# A helical minibinder on the aromatic surface of an ArsR regulator

A phenylalanine near the N-terminus of the target, a bacterial DNA-binding transcriptional regulator of the ArsR family, lies against both helices of a 75-residue minibinder. Beyond its ring, the largely helical site extends past tryptophans, histidines and scattered charges. All structures and binding effects described here are computed, and only experiments could confirm them.

Target sequence: MATFHPQLHTIFAALSDKTRLNVIERLAMGPASISELSEPFKMAGPSFLKHIKVLESAGLVRSEKRGRVRSVTLMPDALQWVDHWVGRHRQQWEHRLDNLGTFLSDGDN

Starting binder: SDDAADNRVDNNLPKDELGPKLLAGFDRYMSLVKAWDEAMAARDKKGAGEAAKKIFRAQGRLFRLLEKLKKLMQQ

Folding the sequences together gives this model.
């Protein structure tokens, strides 16, 4: 995945908004148009589009034009980035715990 | 924590709270890792031990939140 690697903080910040998390939940069920996604929120179009842009910038969704409508799709790679971070972080923390054990025993001579 | 209400909130977490809790949990976790790094650099054995205990608990909570996120996104 050398071509795309967003910061995890960016992903979690994008998901911290209730509107954006609801959009993600809906897109987990399949693609949807901008009109379809915005309908439950009764939000002004420009304001809702800002939410979609935040999700796109985080790599969580993509949009594309299909005929006269713009369709938004969940990016499945986002889950792979989360899983990858969890695995890598657990491994790195195991090494840190080994160092801590050595450090704590250092004063015993 | 020993708070049973806290555990039930995690199991029955409203979806509207998942996002804010993920961000807050991630920020807290990274802050604790930084505190551990600083304690190790300062050769502060007590501080390193305290940070490690807090990291272990924060990691467990964060990973449970991440599992909820995965279920939400895998519909």

Each step makes substitutions in the current lead, the best-ranked binder so far, and only a predicted improvement is carried forward.

## The aromatic side chains of the first helix

Step 1 makes W36->D and M40->V. Binder W36 rests on target W93 and R96, and M40 on target L100 and F103. Predicted affinity, with the current lead as reference, is maintained. The valine keeps only F103, while the aspartate forms a salt bridge with R96 that may offset the lost packing.

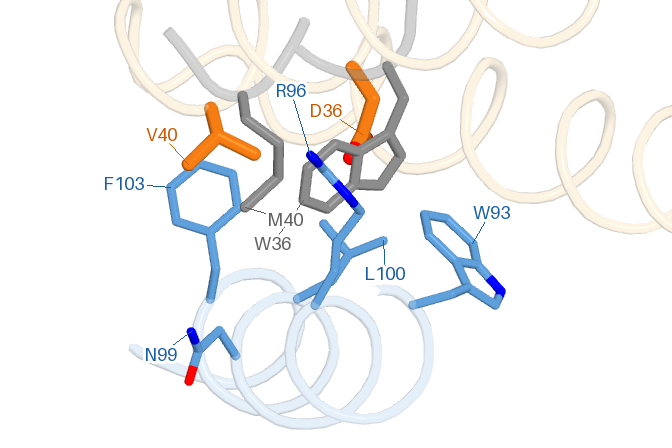
W36->D and M40->V near target W93, R96, L100 and F103, with old side chains gray, new ones orange and target residues blue. Throughout, dashed lines are the polar contacts of just the one model drawn; the text counts only contacts that most of the models share.

Step 2 combines F26->D and F63->N. Binder F26 sits among target L8, H9, F12 and W85, and F63 meets target V86. When the pair enters the current lead, modelled binding weakens. The asparagine still reaches V86, but the aspartate retains only F12. Charge in a mostly nonpolar pocket is plausibly costly, though either substitution could contribute.

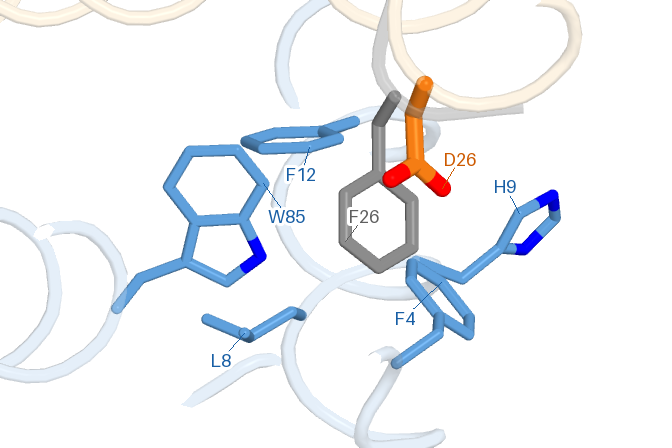
F26->D among target L8, H9, F12 and W85.

In step 3, L23->F replaces a leucine touching target H9, F12, A13 and S16, and D27->A replaces a hydrogen-bond partner of H9. Versus the current lead, this variant is probably an equally good binder. The ring keeps the leucine's neighbours and the alanine makes no lasting contact, suggesting that the hydrogen bond is dispensable here.

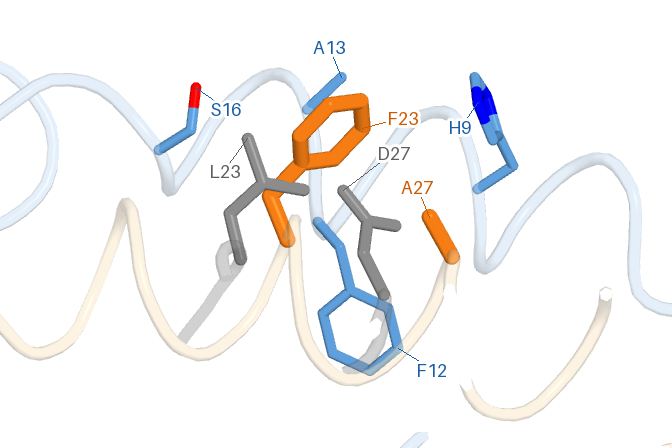
L23->F and D27->A beside target H9, F12, A13 and S16.

Step 4 pairs Y29->K with W36->Q. Binder Y29 lies against target W85 and hydrogen-bonds to H89, while W36 covers target W93 and R96. With these substitutions, computed affinity falls. The lysine only grazes H89, and the glutamine hydrogen-bonds to R96, apparently too little to replace both rings.

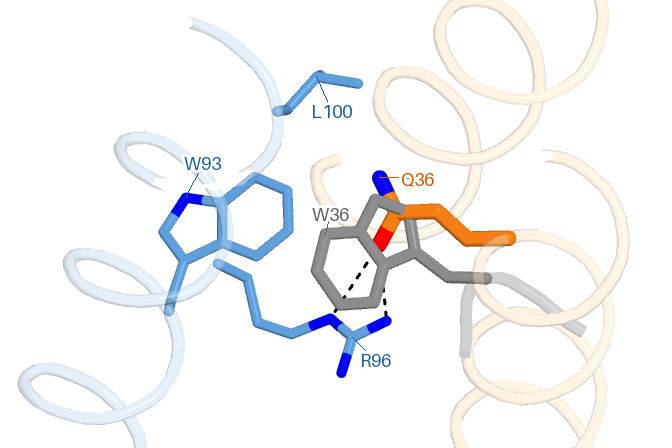
W36->Q near target W93, R96 and L100.

Step 5 makes G25->A, at a position without steady target contact, and F26->Y, in the pocket of target L8, H9, F12 and W85. Afterwards the binder is expected to bind as before. The alanine finds no partner, and the tyrosine appears to fill the pocket much as phenylalanine does.

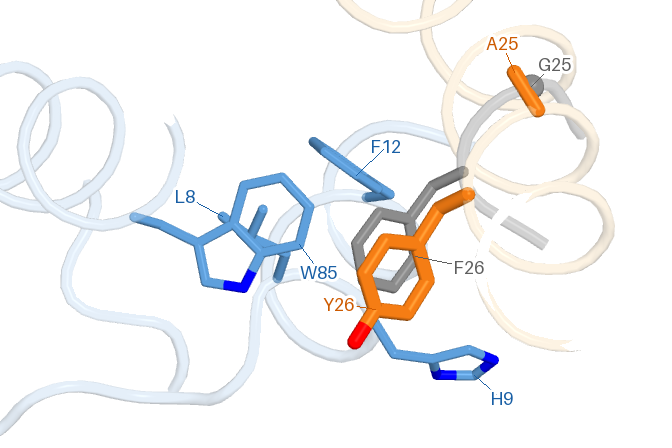
G25->A and F26->Y with target L8, H9, F12 and W85.

## Both helices along the target's tryptophans

Step 6 introduces M40->Q and L66->P. Binder M40 touches target L100 and F103, and L66, in the second helix, touches target F12, V82 and W85. The binder is now predicted to engage the target far less readily. No reliable bound arrangement emerges, so contacts cannot explain the result. Proline, which lacks a backbone amide hydrogen, may disrupt the helix.

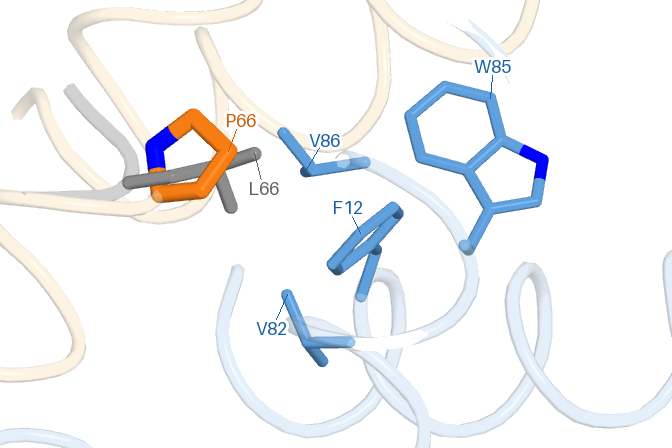
L66->P with target F12, V82, W85 and V86.

Step 7, still built on the starting binder, joins F26->Y, in the pocket around target F12, with W36->F, over target W93 and R96. Relative to the current lead, predicted affinity increases, and both substitutions are kept. The tyrosine preserves the pocket contacts, and the phenylalanine adds target L100. Binder V33 also reaches R96, and binder A52 reaches W93. Since F26->Y appears in the neutral pair of step 5, a better fit of the smaller ring at 36 is plausible, but it is not tested alone.

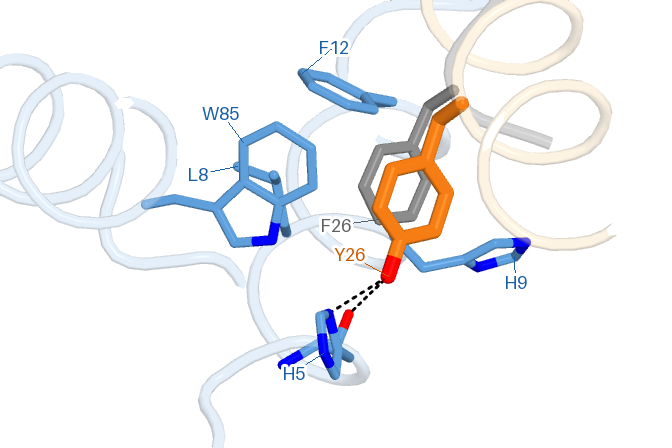
F26->Y among target H5, L8, H9, F12 and W85.

Step 8 makes I55->T and F56->T in the second helix, where the isoleucine leans on target W93 and the phenylalanine has no steady partner. When these enter the current lead, computed binding improves, and both are carried forward. Binder T55 stays against W93 and T56 hydrogen-bonds to it. Binder Q59 now contacts W93 too and bonds to the backbone of target H89. Smaller polar side chains may suit an indole, which offers an NH group as well as a flat face.

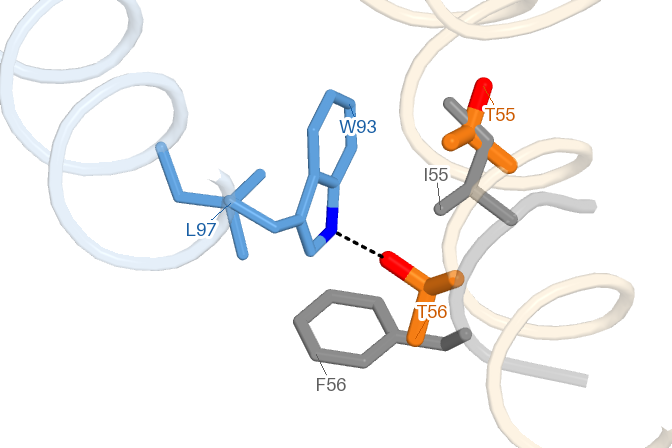
I55->T and F56->T beside target W93 and L97.

## The ends of the interface and the second helix

Step 9 makes D16->S, where the aspartate lies against target K18. Versus the current lead, the variant is predicted to bind equally well. Serine keeps the contact, so the negative charge seems to add little.

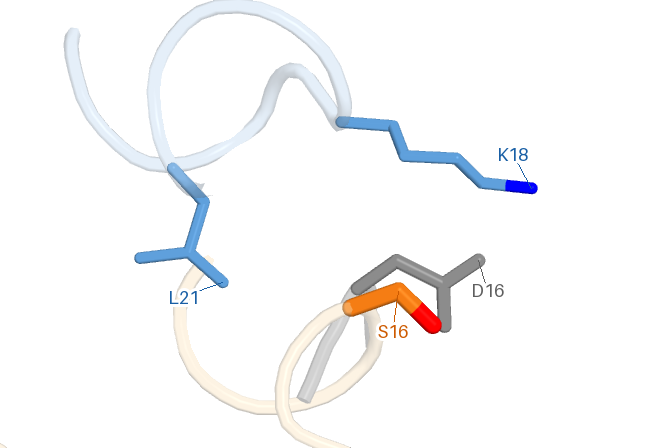
D16->S near target K18 and L21.

Step 10 combines K45->M and F63->E. Binder K45 lies along target F103 and L104 and hydrogen-bonds to the backbone of L104 and G107, while F63 touches target V86 and R90. With this pair, modelled affinity falls. Methionine keeps the packing but loses the hydrogen bonds. Glutamate keeps V86 and forms a salt bridge with R90, and binder Q59 loses its bond to target H89. The new ion pair apparently cannot repay these losses.

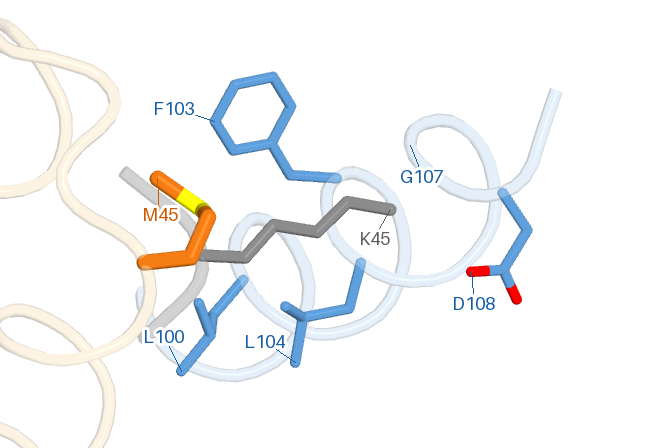
K45->M with target F103, L104 and G107.

Step 11 makes D44->W, at a loop residue that skims target F103, and Q74->V, at a residue resting on target L79. After both, the binder is expected to hold as before. Tryptophan likewise only skims F103, and valine brushes target A28 and L79, suggesting that both positions are peripheral.

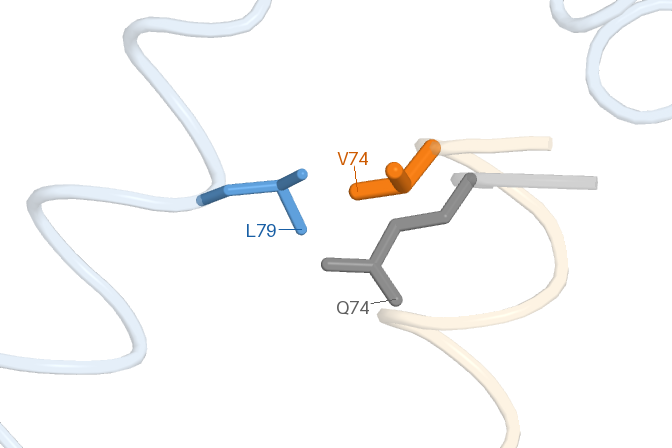
Q74->V beside target L79.

## The patch around target F12

Step 12 pairs L22->F with L23->S. Both leucines touch target F12, and L23 also meets target H9 and A13. The binder is now predicted to bind less readily. The phenylalanine adds target L15, whereas the serine makes only glancing contact with F12 and S16. Crowding at 22 or lost nonpolar cover at 23 could be responsible.

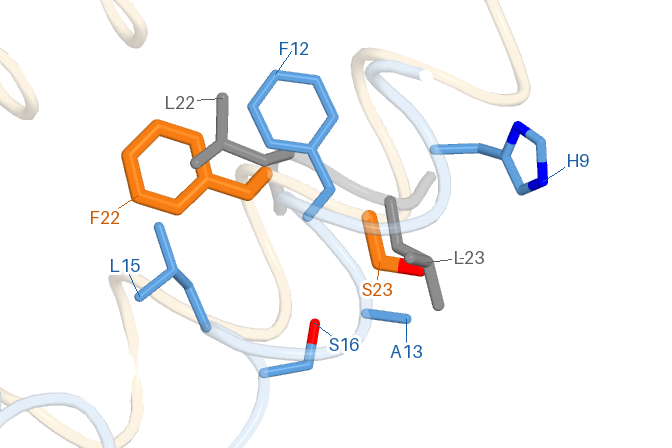
L22->F and L23->S with target H9, F12, A13, L15 and S16.

Step 13 makes L22->F alone, again replacing the leucine on target F12. Computed affinity decreases relative to the current lead. This substitution is thus enough for a predicted loss, even though the ring touches both F12 and target L15. The contacts do not show why, but a rigid ring may fit poorly.

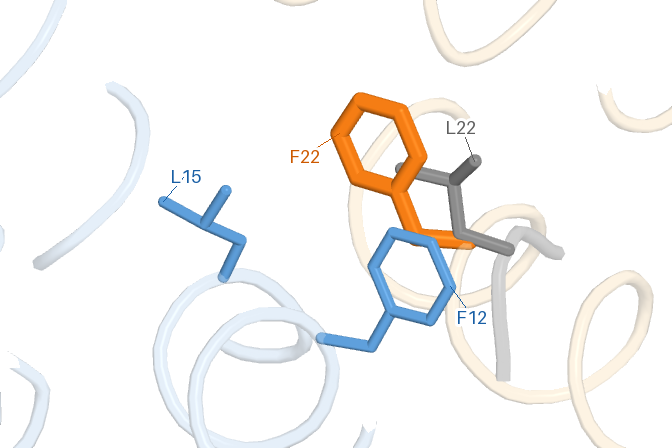
L22->F against target F12 and L15.

## The middle of the helices and their margins

Step 14 makes V33->Q and F63->V. Binder V33 touches target R96, and F63 touches target V86 and R90. When the pair is introduced, predicted binding weakens. Glutamine adds target W93, but the new valine scarcely reaches V86, and binder Y29 loses its hold on target H89. These losses probably outweigh the gain.

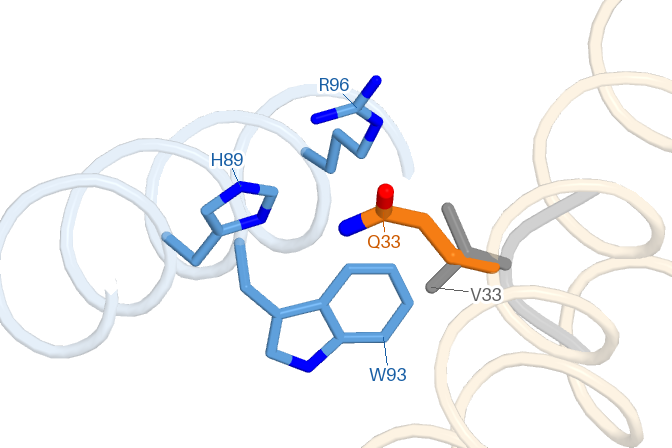
V33->Q near target H89, W93 and R96.

Step 15 makes R43->Y in the loop, where arginine rests on target F103. The variant is modelled as an equal of the current lead. Tyrosine lies on the same ring, which may accept either side chain as cover.

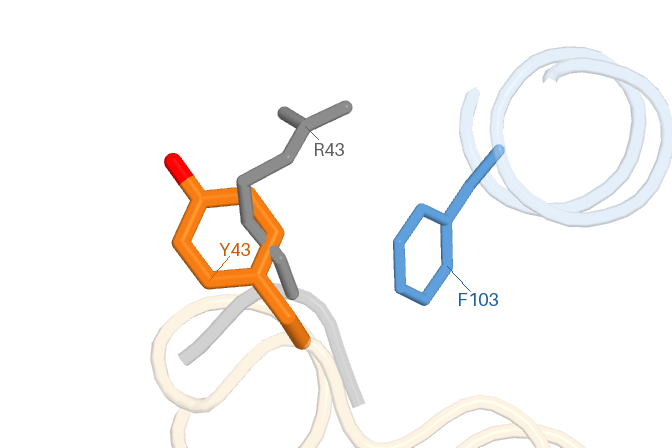
R43->Y beside target F103.

Step 16 combines K15->R, at a salt bridge with target E25, and L22->M, against target F12. With both, predicted affinity stays where it was. Arginine preserves the bridge. Methionine reaches target F12 and L15, as phenylalanine does at this position, but its flexibility may let it do so without strain.

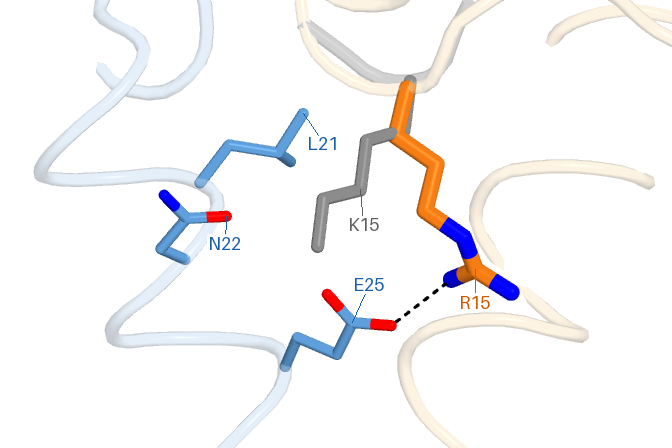
K15->R near target L21, N22 and E25.

Step 17 makes L66->I, where leucine contacts target F12, V82 and W85. After this substitution the binder is expected to bind more tightly, and the variant becomes the current lead. Isoleucine keeps F12 and exchanges the others for target V86, while binder M73 trades target L74 for I24. Because the side chains are isomers, the gain probably comes from shape.

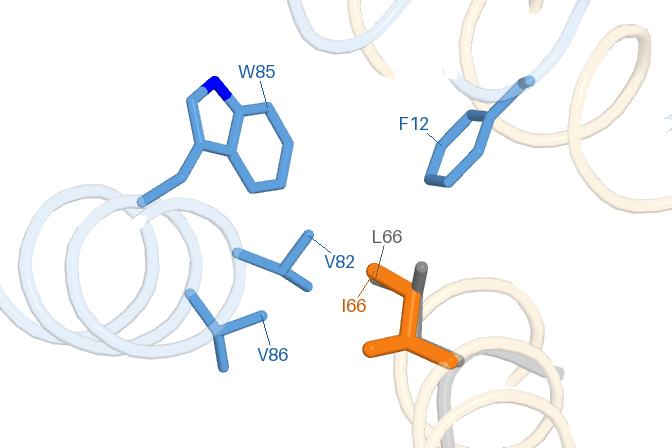
L66->I among target F12, V82, W85 and V86.

## The interface as a whole

The best design of the series carries F26->Y, W36->F, I55->T, F56->T and L66->I, and its predicted binding is far better than that of the start.

Final binder: SDDAADNRVDNNLPKDELGPKLLAGYDRYMSLVKAFDEAMAARDKKGAGEAAKKTTRAQGRLFRLIEKLKKLMQQ

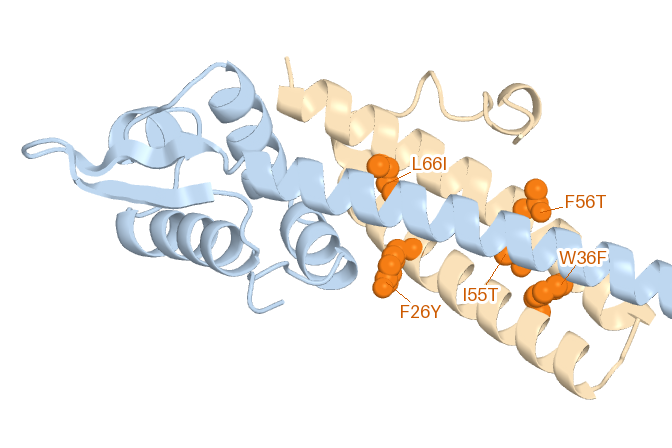
The final complex, with the target pale blue, the binder pale orange and side chains that differ from the start as orange spheres.

Around target F12 and W85, the predictions favor well-fitted packing: an aromatic ring at binder position 26, leucine or methionine at 22, a large hydrophobic residue at 23 and isoleucine at 66. Around target W93 they favor phenylalanine at 36, introduced alongside tyrosine at 26, and the threonine pair at 55 and 56. Binder Y29, K45 and F63 seem worth keeping, although that evidence comes only from paired substitutions. Binder positions 15, 16, 43, 44 and 74 tolerate the replacements tried.

The predictions disfavor phenylalanine at 22, and variants that put proline in the second helix, bring charge into the pocket at 26 or give up the ring at 63. An added contact or salt bridge is no guarantee of stronger predicted binding, since the shape of the side chain must also suit the surface.